# Antibody Fv variants against parvalbumin alpha

The target was parvalbumin alpha from Triakis semifasciata.

Target sequence: PMTKVLKADDINKAISAFKDPGTFDYKRFFHLVGLKGKTDAQVKEVFEILDKDQSGFIEEEELKGVLKGFSAHGRDLNDTETKALLAAGDSDHDGKIGADEFAKMVAQA

Starting Fv, with heavy (HC) and light (LC) chains each numbered sequentially: VH: QITLKESGPTLVKPTQTLTLTCTVSGFPPGDLTAHWIRQPPGKALEWLGVIYDDDITYYNAAFMSRLTITKDNSKNQVVLTMNNMDPVDTATYYCARLGEYGEAFAYWGQGTLVTVSS VL: DIQMTQSPSSLSASVGDRVTITCKASQDIDDELAWYQQKPGKAPKLLIYDATTRQTGVPDRFSGSGYGTDFTFTISSLQPEDIATYFCQQSDSEVYTFGQGTKLEIK

The predicted pose of the binder on its target:
Amino acid sequence: PMTKVLKADDINKAISAFKDPGTFDYKRFFHLVGLKGKTDAQVKEVFEILDKDQSGFIEEEELKGVLKGFSAHGRDLNDTETKALLAAGDSDHDGKIGADEFAKMVAQA
Amino acid sequence: QITLKESGPTLVKPTQTLTLTCTVSGFPPGDLTAHWIRQPPGKALEWLGVIYDDDITYYNAAFMSRLTITKDNSKNQVVLTMNNMDPVDTATYYCARLGEYGEAFAYWGQGTLVTVSS
Amino acid sequence: DIQMTQSPSSLSASVGDRVTITCKASQDIDDELAWYQQKPGKAPKLLIYDATTRQTGVPDRFSGSGYGTDFTFTISSLQPEDIATYFCQQSDSEVYTFGQGTKLEIK
Repeated sequence: PMTKVLKADDINKAISAFKDPGTFDYKRFFHLVGLKGKTDAQVKEVFEILDKDQSGFIEEEELKGVLKGFSAHGRDLNDTETKALLAAGDSDHDGKIGADEFAKMVAQA
Repeated sequence: QITLKESGPTLVKPTQTLTLTCTVSGFPPGDLTAHWIRQPPGKALEWLGVIYDDDITYYNAAFMSRLTITKDNSKNQVVLTMNNMDPVDTATYYCARLGEYGEAFAYWGQGTLVTVSS
Repeated sequence: DIQMTQSPSSLSASVGDRVTITCKASQDIDDELAWYQQKPGKAPKLLIYDATTRQTGVPDRFSGSGYGTDFTFTISSLQPEDIATYFCQQSDSEVYTFGQGTKLEIK
């Protein structure tokens, strides 16, 4: 579960900050949720939790529900938010985000 | 060593505003995340709301029209303000904090009973 | 809001008995369920979170089970110090809600 790596209050804070559709900002989200200060191993653990089917990648359709990967309270991202998030992390333009790409997104935030 | 302690008046008249203070210690400076939860005598606990260390708040819709949670970082205090008190608001009021694991309250203040009566 | 219904509202048992208390959620809450002990005049004490995980320092005789809507709290061998009210709490929704409690007495 995500609360093995991140504090529940940090997760809930981050989800609450972006309740309104269209307001999602992944850099601020990573700061609020407590990812920015984690080790590489912990960031990888978060990625593995988000990658529920263990494919090694988070694809655009899964990215829509990424907030739900952090908390059951999370909303779906709208299409604009989803595409912006994918664009930020999909450096090799294969339509998905791998573990290394995710780690870079956290580091750049 | 997280500790929480509620303080404030024990008797309030109907229509008055209740102000309760939660003194929070054992955290890094500026991390005053706290939830407010109340328990009417003989009844279930009711979650009221939360303020996070970034001043983001979230309130139970049943109370949000008369509820405000603020903090004073210089005093390590979280303040509950509840307007237009009524005898049905008689309860023990707690400040509380989630544990590091799971979404459950591992840290509680001792609670303070607030009686609303004329 | 998600409603939590506990059974029974009160019960009496002897030292050494196995005690079982149930909690039913009005909708599927996965494992987002906690159990608390509350003694008169005291704040609640967290016993179980995520339906089955004991909080640090909680004796082995306390356990929880369940997933979805039906949850069970068990004291495997009741001790005199276990006199208290026990109640559940869900955390699946944005507004936490609590069961009304089960008052446990020793015969």

All structures and binding outcomes here were computed, and none was measured.

1. Judged against the starting design, the candidate with HC aspartate 54 to phenylalanine, HC isoleucine 56 to tyrosine and LC glutamate 94 to histidine had a far looser predicted hold. HC Asp54 had formed a salt bridge with target Lys13 and, like HC Ile56, packed against target Lys13 and Leu32. The candidate could not be placed reliably, so blaming the lost charge or added bulk would be conjecture.

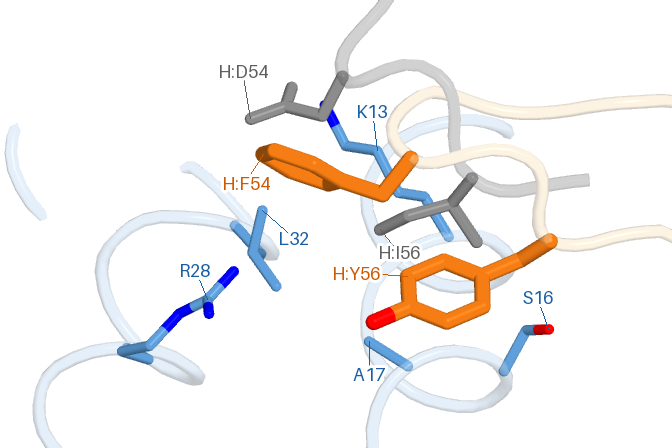
HC isoleucine 56 to tyrosine and aspartate 54 to phenylalanine, with old side chains gray, new ones orange and target residues, including Lys13 and Leu32, blue. In every panel, a dashed line is a polar contact in that particular model; only those that persist from model to model count as bonds in the text.

2. The substitutions were HC tyrosine 101 to phenylalanine, HC glutamate 103 to serine and LC serine 93 to aspartate. Predicted binding was essentially unchanged. HC Ser103 lacked the glutamate's hydrogen bond to target Asn12, but HC Gly102 gained a backbone hydrogen bond with target Thr3, and LC Asp50 a salt bridge with target Lys4. Gains and losses may have cancelled.

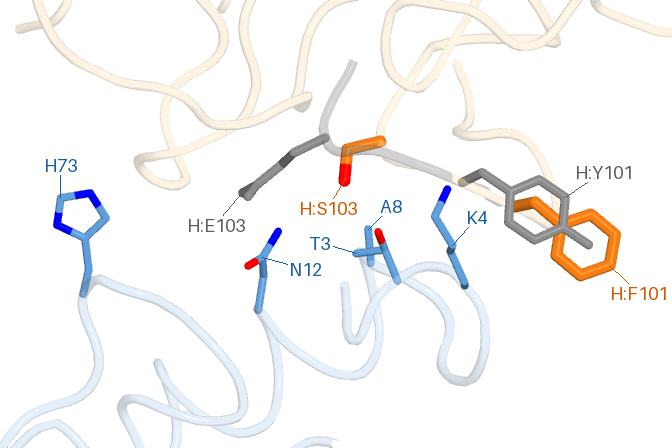
HC glutamate 103 to serine and tyrosine 101 to phenylalanine, with target Thr3, Lys4 and Asn12.

3. Changing HC leucine 98 to lysine loosened the modelled hold. The leucine had rested against target Ala8 and Asp9. Although lysine could in principle pair with that aspartate, it found no stable partner, and the Fv bound in a different pose.

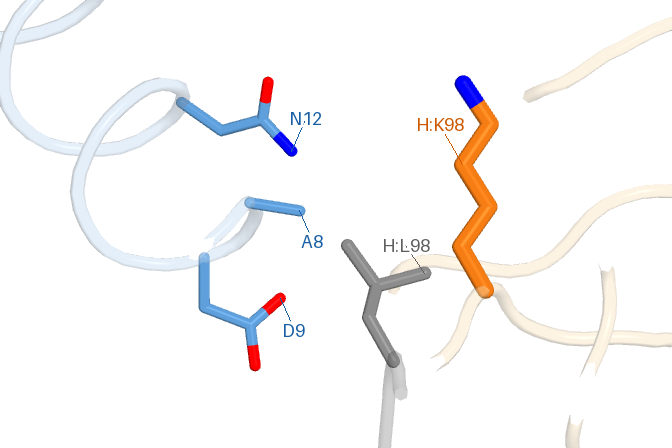
HC leucine 98 to lysine, with target Ala8, Asp9 and Asn12.

4. Against the current lead, still the starting design, HC tyrosine 52 to glutamine gave a far weaker predicted grip. The tyrosine had lain across target Asp9, Asn12 and Lys13, on one face of a helix. No dependable pose emerged with glutamine, suggesting that the broad ring helped seat the Fv.

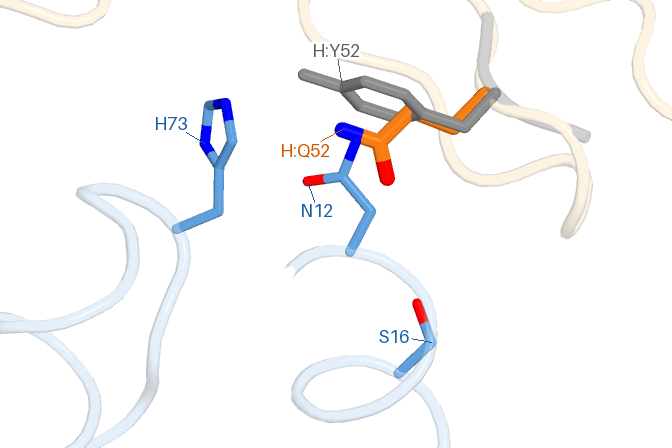
HC tyrosine 52 to glutamine, with the old binder overlaid on the new pose beside target Asn12, Ser16 and His73.

5. This candidate combined HC isoleucine 56 to tyrosine, HC tyrosine 58 to tryptophan and HC glutamate 100 to aspartate. Computed binding declined. As the pose shifted, HC position 56 moved from target Lys13 and Leu32 to Ser16 and Lys19, HC Trp58 hydrogen-bonded to target His73, and HC Asp100 paired with target Lys7. However, HC Thr33, His35 and Tyr52 all lost contacts with target Asp9, which probably outweighed the gains.

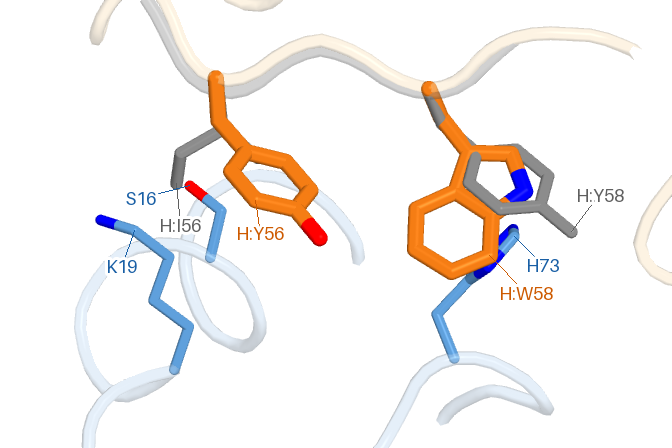
HC isoleucine 56 to tyrosine and tyrosine 58 to tryptophan, with the old binder overlaid on the new pose beside target Ser16, Lys19 and His73.

6. Changing HC isoleucine 56 to tryptophan, HC leucine 98 to arginine and LC serine 93 to leucine made the expected hold much looser. Two aliphatic residues that had packed against the target were replaced by larger ones, but without a trustworthy pose the damage could not be traced to any one substitution.

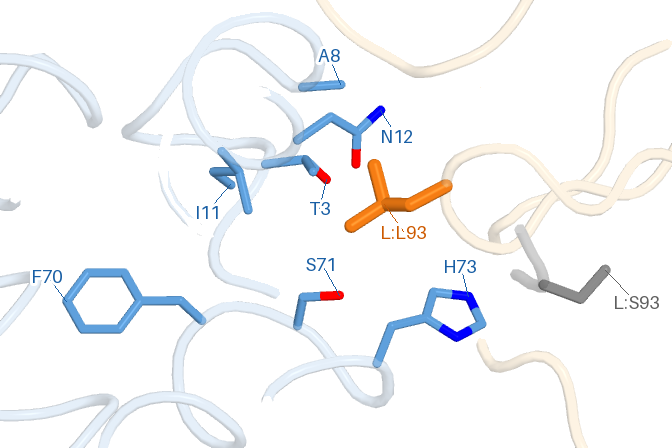
LC serine 93 to leucine, with the old binder overlaid on the new pose beside target Asn12, Phe70 and His73.

7. Compared with the current lead, the candidate with HC glutamate 100 to aspartate, HC glycine 102 to threonine and LC glutamate 94 to isoleucine had a firmer predicted hold. HC Glu100 had only grazed the target, whereas the shorter aspartate packed against target Lys7 and made a backbone-to-backbone hydrogen bond with Ala8. HC Thr102 made little contact, and LC Ile94 still lay against target His73. A better-seated HC loop seemed plausible, though no substitution was isolated. All three were carried forward.

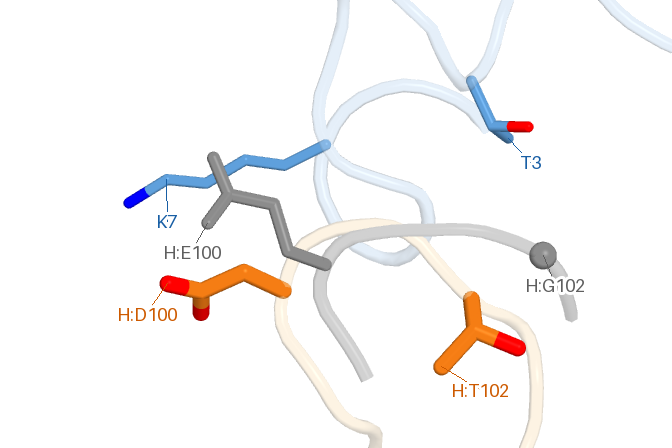
HC glutamate 100 to aspartate and glycine 102 to threonine, with target Thr3 and Lys7.

8. The current lead received HC tyrosine 58 to threonine, HC leucine 98 to lysine and LC serine 93 to threonine. Predicted binding fell. This time HC Lys98 did form a salt bridge with target Asp9, and LC Thr93 hydrogen-bonded to target His73. These gains apparently did not offset the losses, which included HC Asp100's backbone bond to target Ala8 and LC Ile94's packing against target His73.

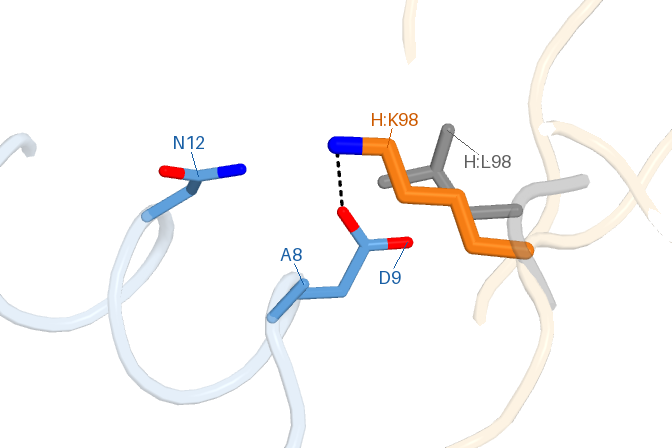
HC leucine 98 to lysine, with target Ala8, Asp9 and Asn12.

9. Returning LC isoleucine 94 to glutamate left the modelled hold neither tighter nor looser. Both side chains leaned on target His73. HC Asp31 and Asp100 gained salt bridges to target Lys7, perhaps offset by the like-charged HC Arg97 approaching that lysine. The isoleucine stayed.

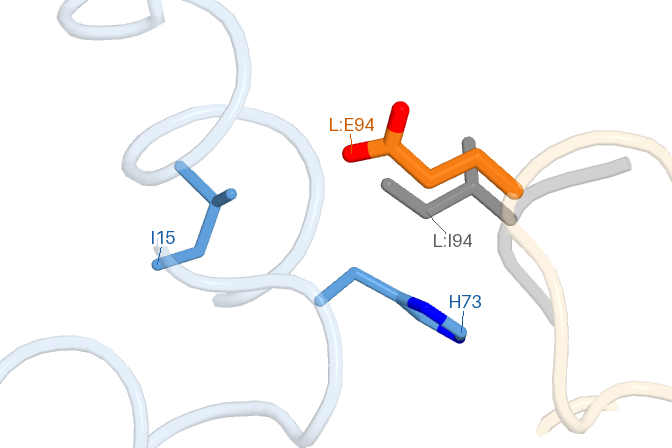
LC isoleucine 94 to glutamate, with target Ile15 and His73.

10. Judged against the current lead, LC isoleucine 94 to histidine gave about the same predicted grip. The histidine packed against target Asn12 instead of His73, while LC Ser93 recovered a backbone hydrogen bond to target His73. It looked like an even exchange, and was not kept.

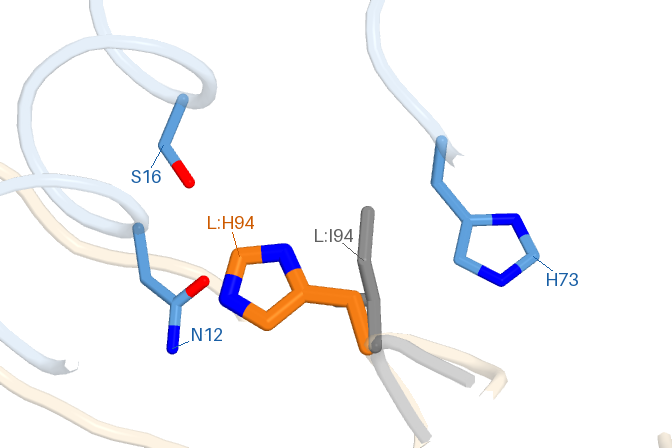
LC isoleucine 94 to histidine, with target Asn12, Ser16 and His73.

11. The substitutions were HC threonine 57 to lysine, HC threonine 102 to isoleucine and LC aspartate 92 to asparagine. Computed binding improved, and this became the current lead. The substituted residues' own contacts explained little: HC Lys57 had no persistent partner, HC Ile102 only brushed target Ala8, and LC Asn92 lacked the earlier backbone hydrogen bond to target His73. The benefit may have been indirect, since HC Tyr101 now packed against target Val5, and HC Glu103 against target Ala8.

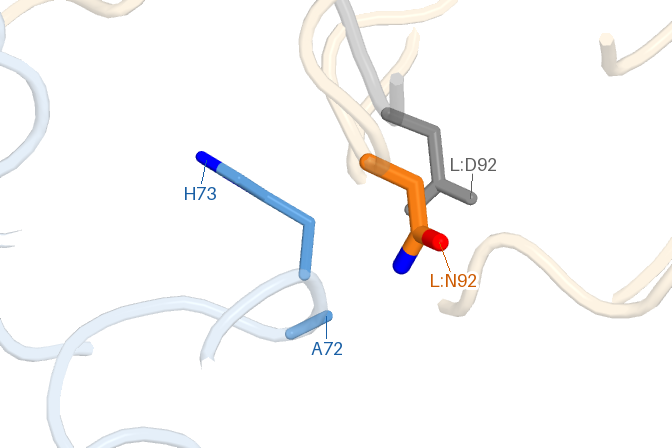
LC aspartate 92 to asparagine, with target Ala72 and His73.

12. Changing HC isoleucine 102 back to threonine slightly loosened the predicted hold. Either residue scarcely reached target Ala8, but with threonine the flanking HC Tyr101 and Glu103 lost their new packing. Isoleucine thus appeared to supply part of the preceding gain, perhaps by shaping the loop, and it was retained.

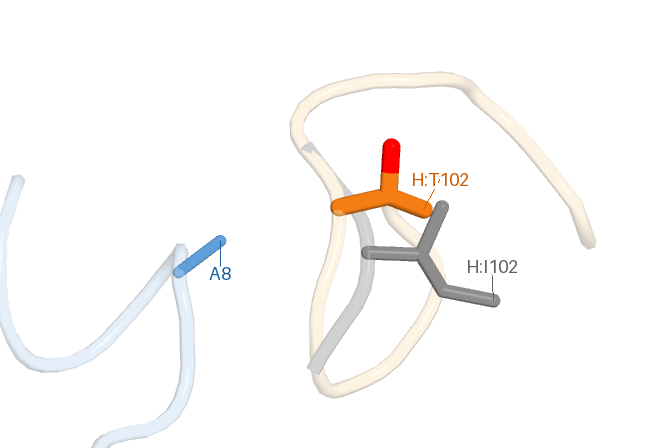
HC isoleucine 102 to threonine, with target Ala8.

13. Relative to the current lead, LC isoleucine 94 to glutamate gave a slightly firmer modelled hold and was adopted. Glutamate kept the contact with target His73 but not Asn12, and HC Asp100 and Glu103 also lost some packing, so the contacts did not explain the gain. The same substitution had been neutral in candidate 9, suggesting a small preference that depended on the surrounding sequence.

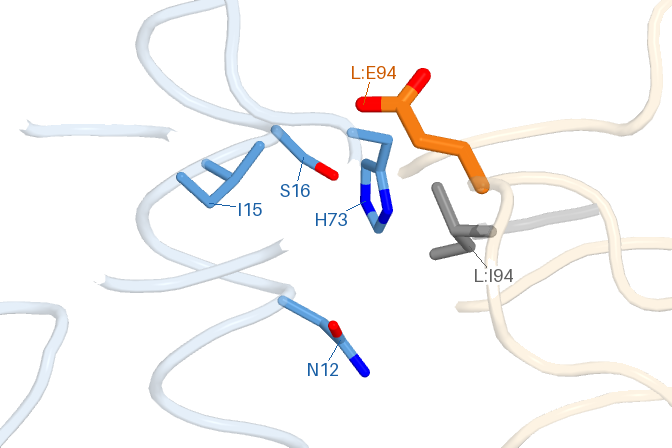
LC isoleucine 94 to glutamate, with target Asn12, Ser16 and His73.

14. The next substitution was LC glutamate 94 to aspartate. Predicted binding improved slightly, making this the current lead. Both acids packed against target His73. Aspartate carries the same charge on a shorter, less flexible side chain, which may have suited the site, although the contacts showed no difference.

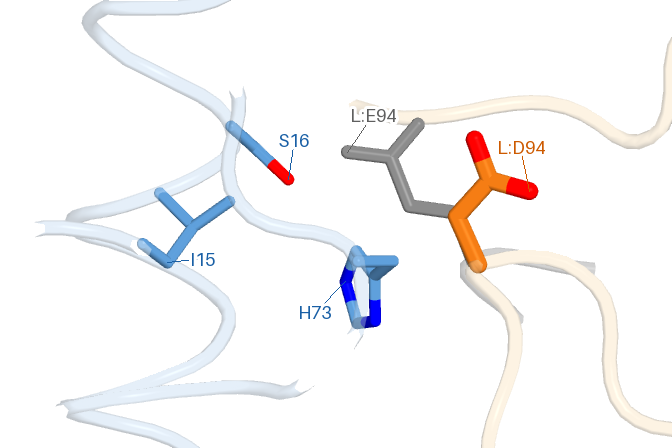
LC glutamate 94 to aspartate, with target Ile15, Ser16 and His73.

15. Changing HC glutamate 103 to tyrosine left the expected hold about the same. The ring traded a hydrogen bond to target Asn12 for packing against Thr3 and Ala8. Elsewhere, LC Asp94 gained a salt bridge with target Lys19, while HC Tyr101 lost its packing against target Val5. These shifts seemed to balance, and the glutamate stayed.

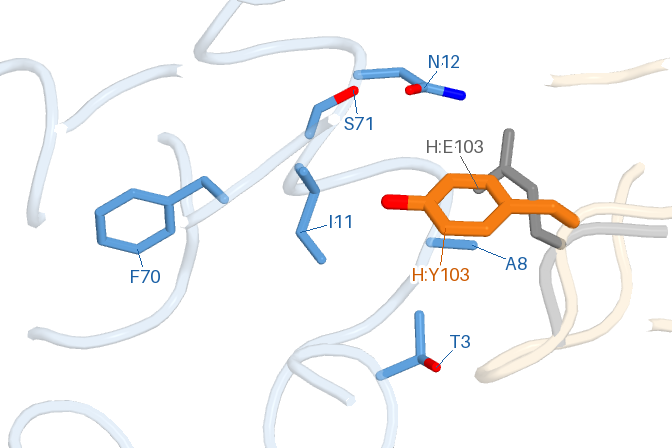
HC glutamate 103 to tyrosine, with target Thr3, Ala8 and Asn12.

16. Set against the current lead, HC isoleucine 56 to phenylalanine gave a looser predicted hold. Isoleucine had fitted against target Lys13, Ser16, Ala17 and Leu32; the ring exchanged Ser16 for Arg28. Nearby, HC Asp54 lost its salt bridge with target Lys13 and its contact with Leu32, and HC Leu98 came away from target Ala8. The larger side chain probably disturbed the fit around it.

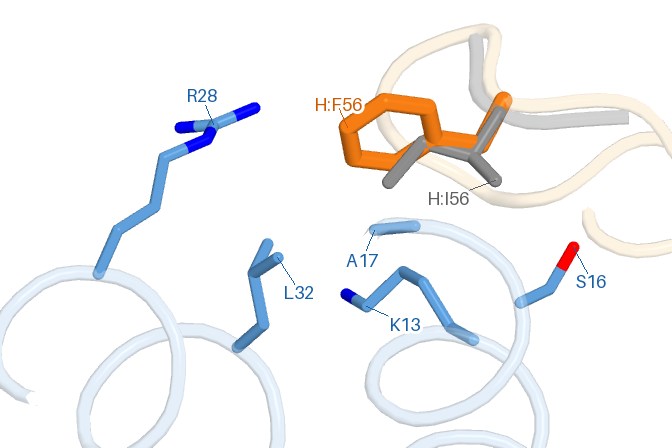
HC isoleucine 56 to phenylalanine, with target Lys13, Ala17, Arg28 and Leu32.

The best design was candidate 14, predicted to bind far better than the start, with a confidently modelled interface. It carried HC threonine 57 to lysine, HC glutamate 100 to aspartate, HC glycine 102 to isoleucine, LC aspartate 92 to asparagine and LC glutamate 94 to aspartate.

Its sequence: VH: QITLKESGPTLVKPTQTLTLTCTVSGFPPGDLTAHWIRQPPGKALEWLGVIYDDDIKYYNAAFMSRLTITKDNSKNQVVLTMNNMDPVDTATYYCARLGDYIEAFAYWGQGTLVTVSS VL: DIQMTQSPSSLSASVGDRVTITCKASQDIDDELAWYQQKPGKAPKLLIYDATTRQTGVPDRFSGSGYGTDFTFTISSLQPEDIATYFCQQSNSDVYTFGQGTKLEIK

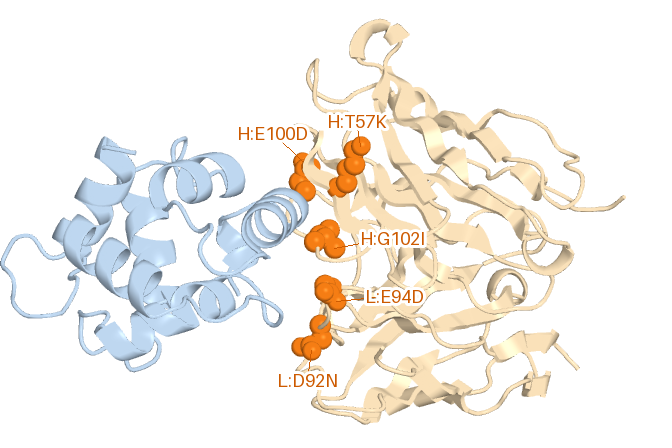
The whole final complex, with the target pale blue, the binder pale orange and side chains that differ from the start as orange spheres.

The predictions favored a binder seated on the target's helical face at Ala8, Asp9, Asn12 and Lys13. That meant an aromatic HC Tyr52 across the helix and an aliphatic HC Leu98 beside it. HC Thr33 and His35 engaged target Asp9, LC Tyr96 hydrogen-bonded to target Asn12, and the acidic HC Asp53 and Asp54 paired with target Lys13. A compact, branched HC Ile56 suited the patch around target Ala17 and Leu32.

Around that core, the best candidates had HC Asp100 bonded through its backbone to target Ala8, HC Tyr101 against the target's N-terminal segment, and isoleucine at HC 102. HC 103 accepted glutamate or tyrosine. LC 94, beside target His73, tolerated several side chains, with a slight preference for a short acid.

The predictions argued against glutamine at HC 52, a positive charge at HC 98 and aromatic bulk at HC 56, although only lysine and phenylalanine were tested alone at the latter two sites. Extra salt bridges or hydrogen bonds did not reliably improve predicted binding when existing contacts were lost along the way.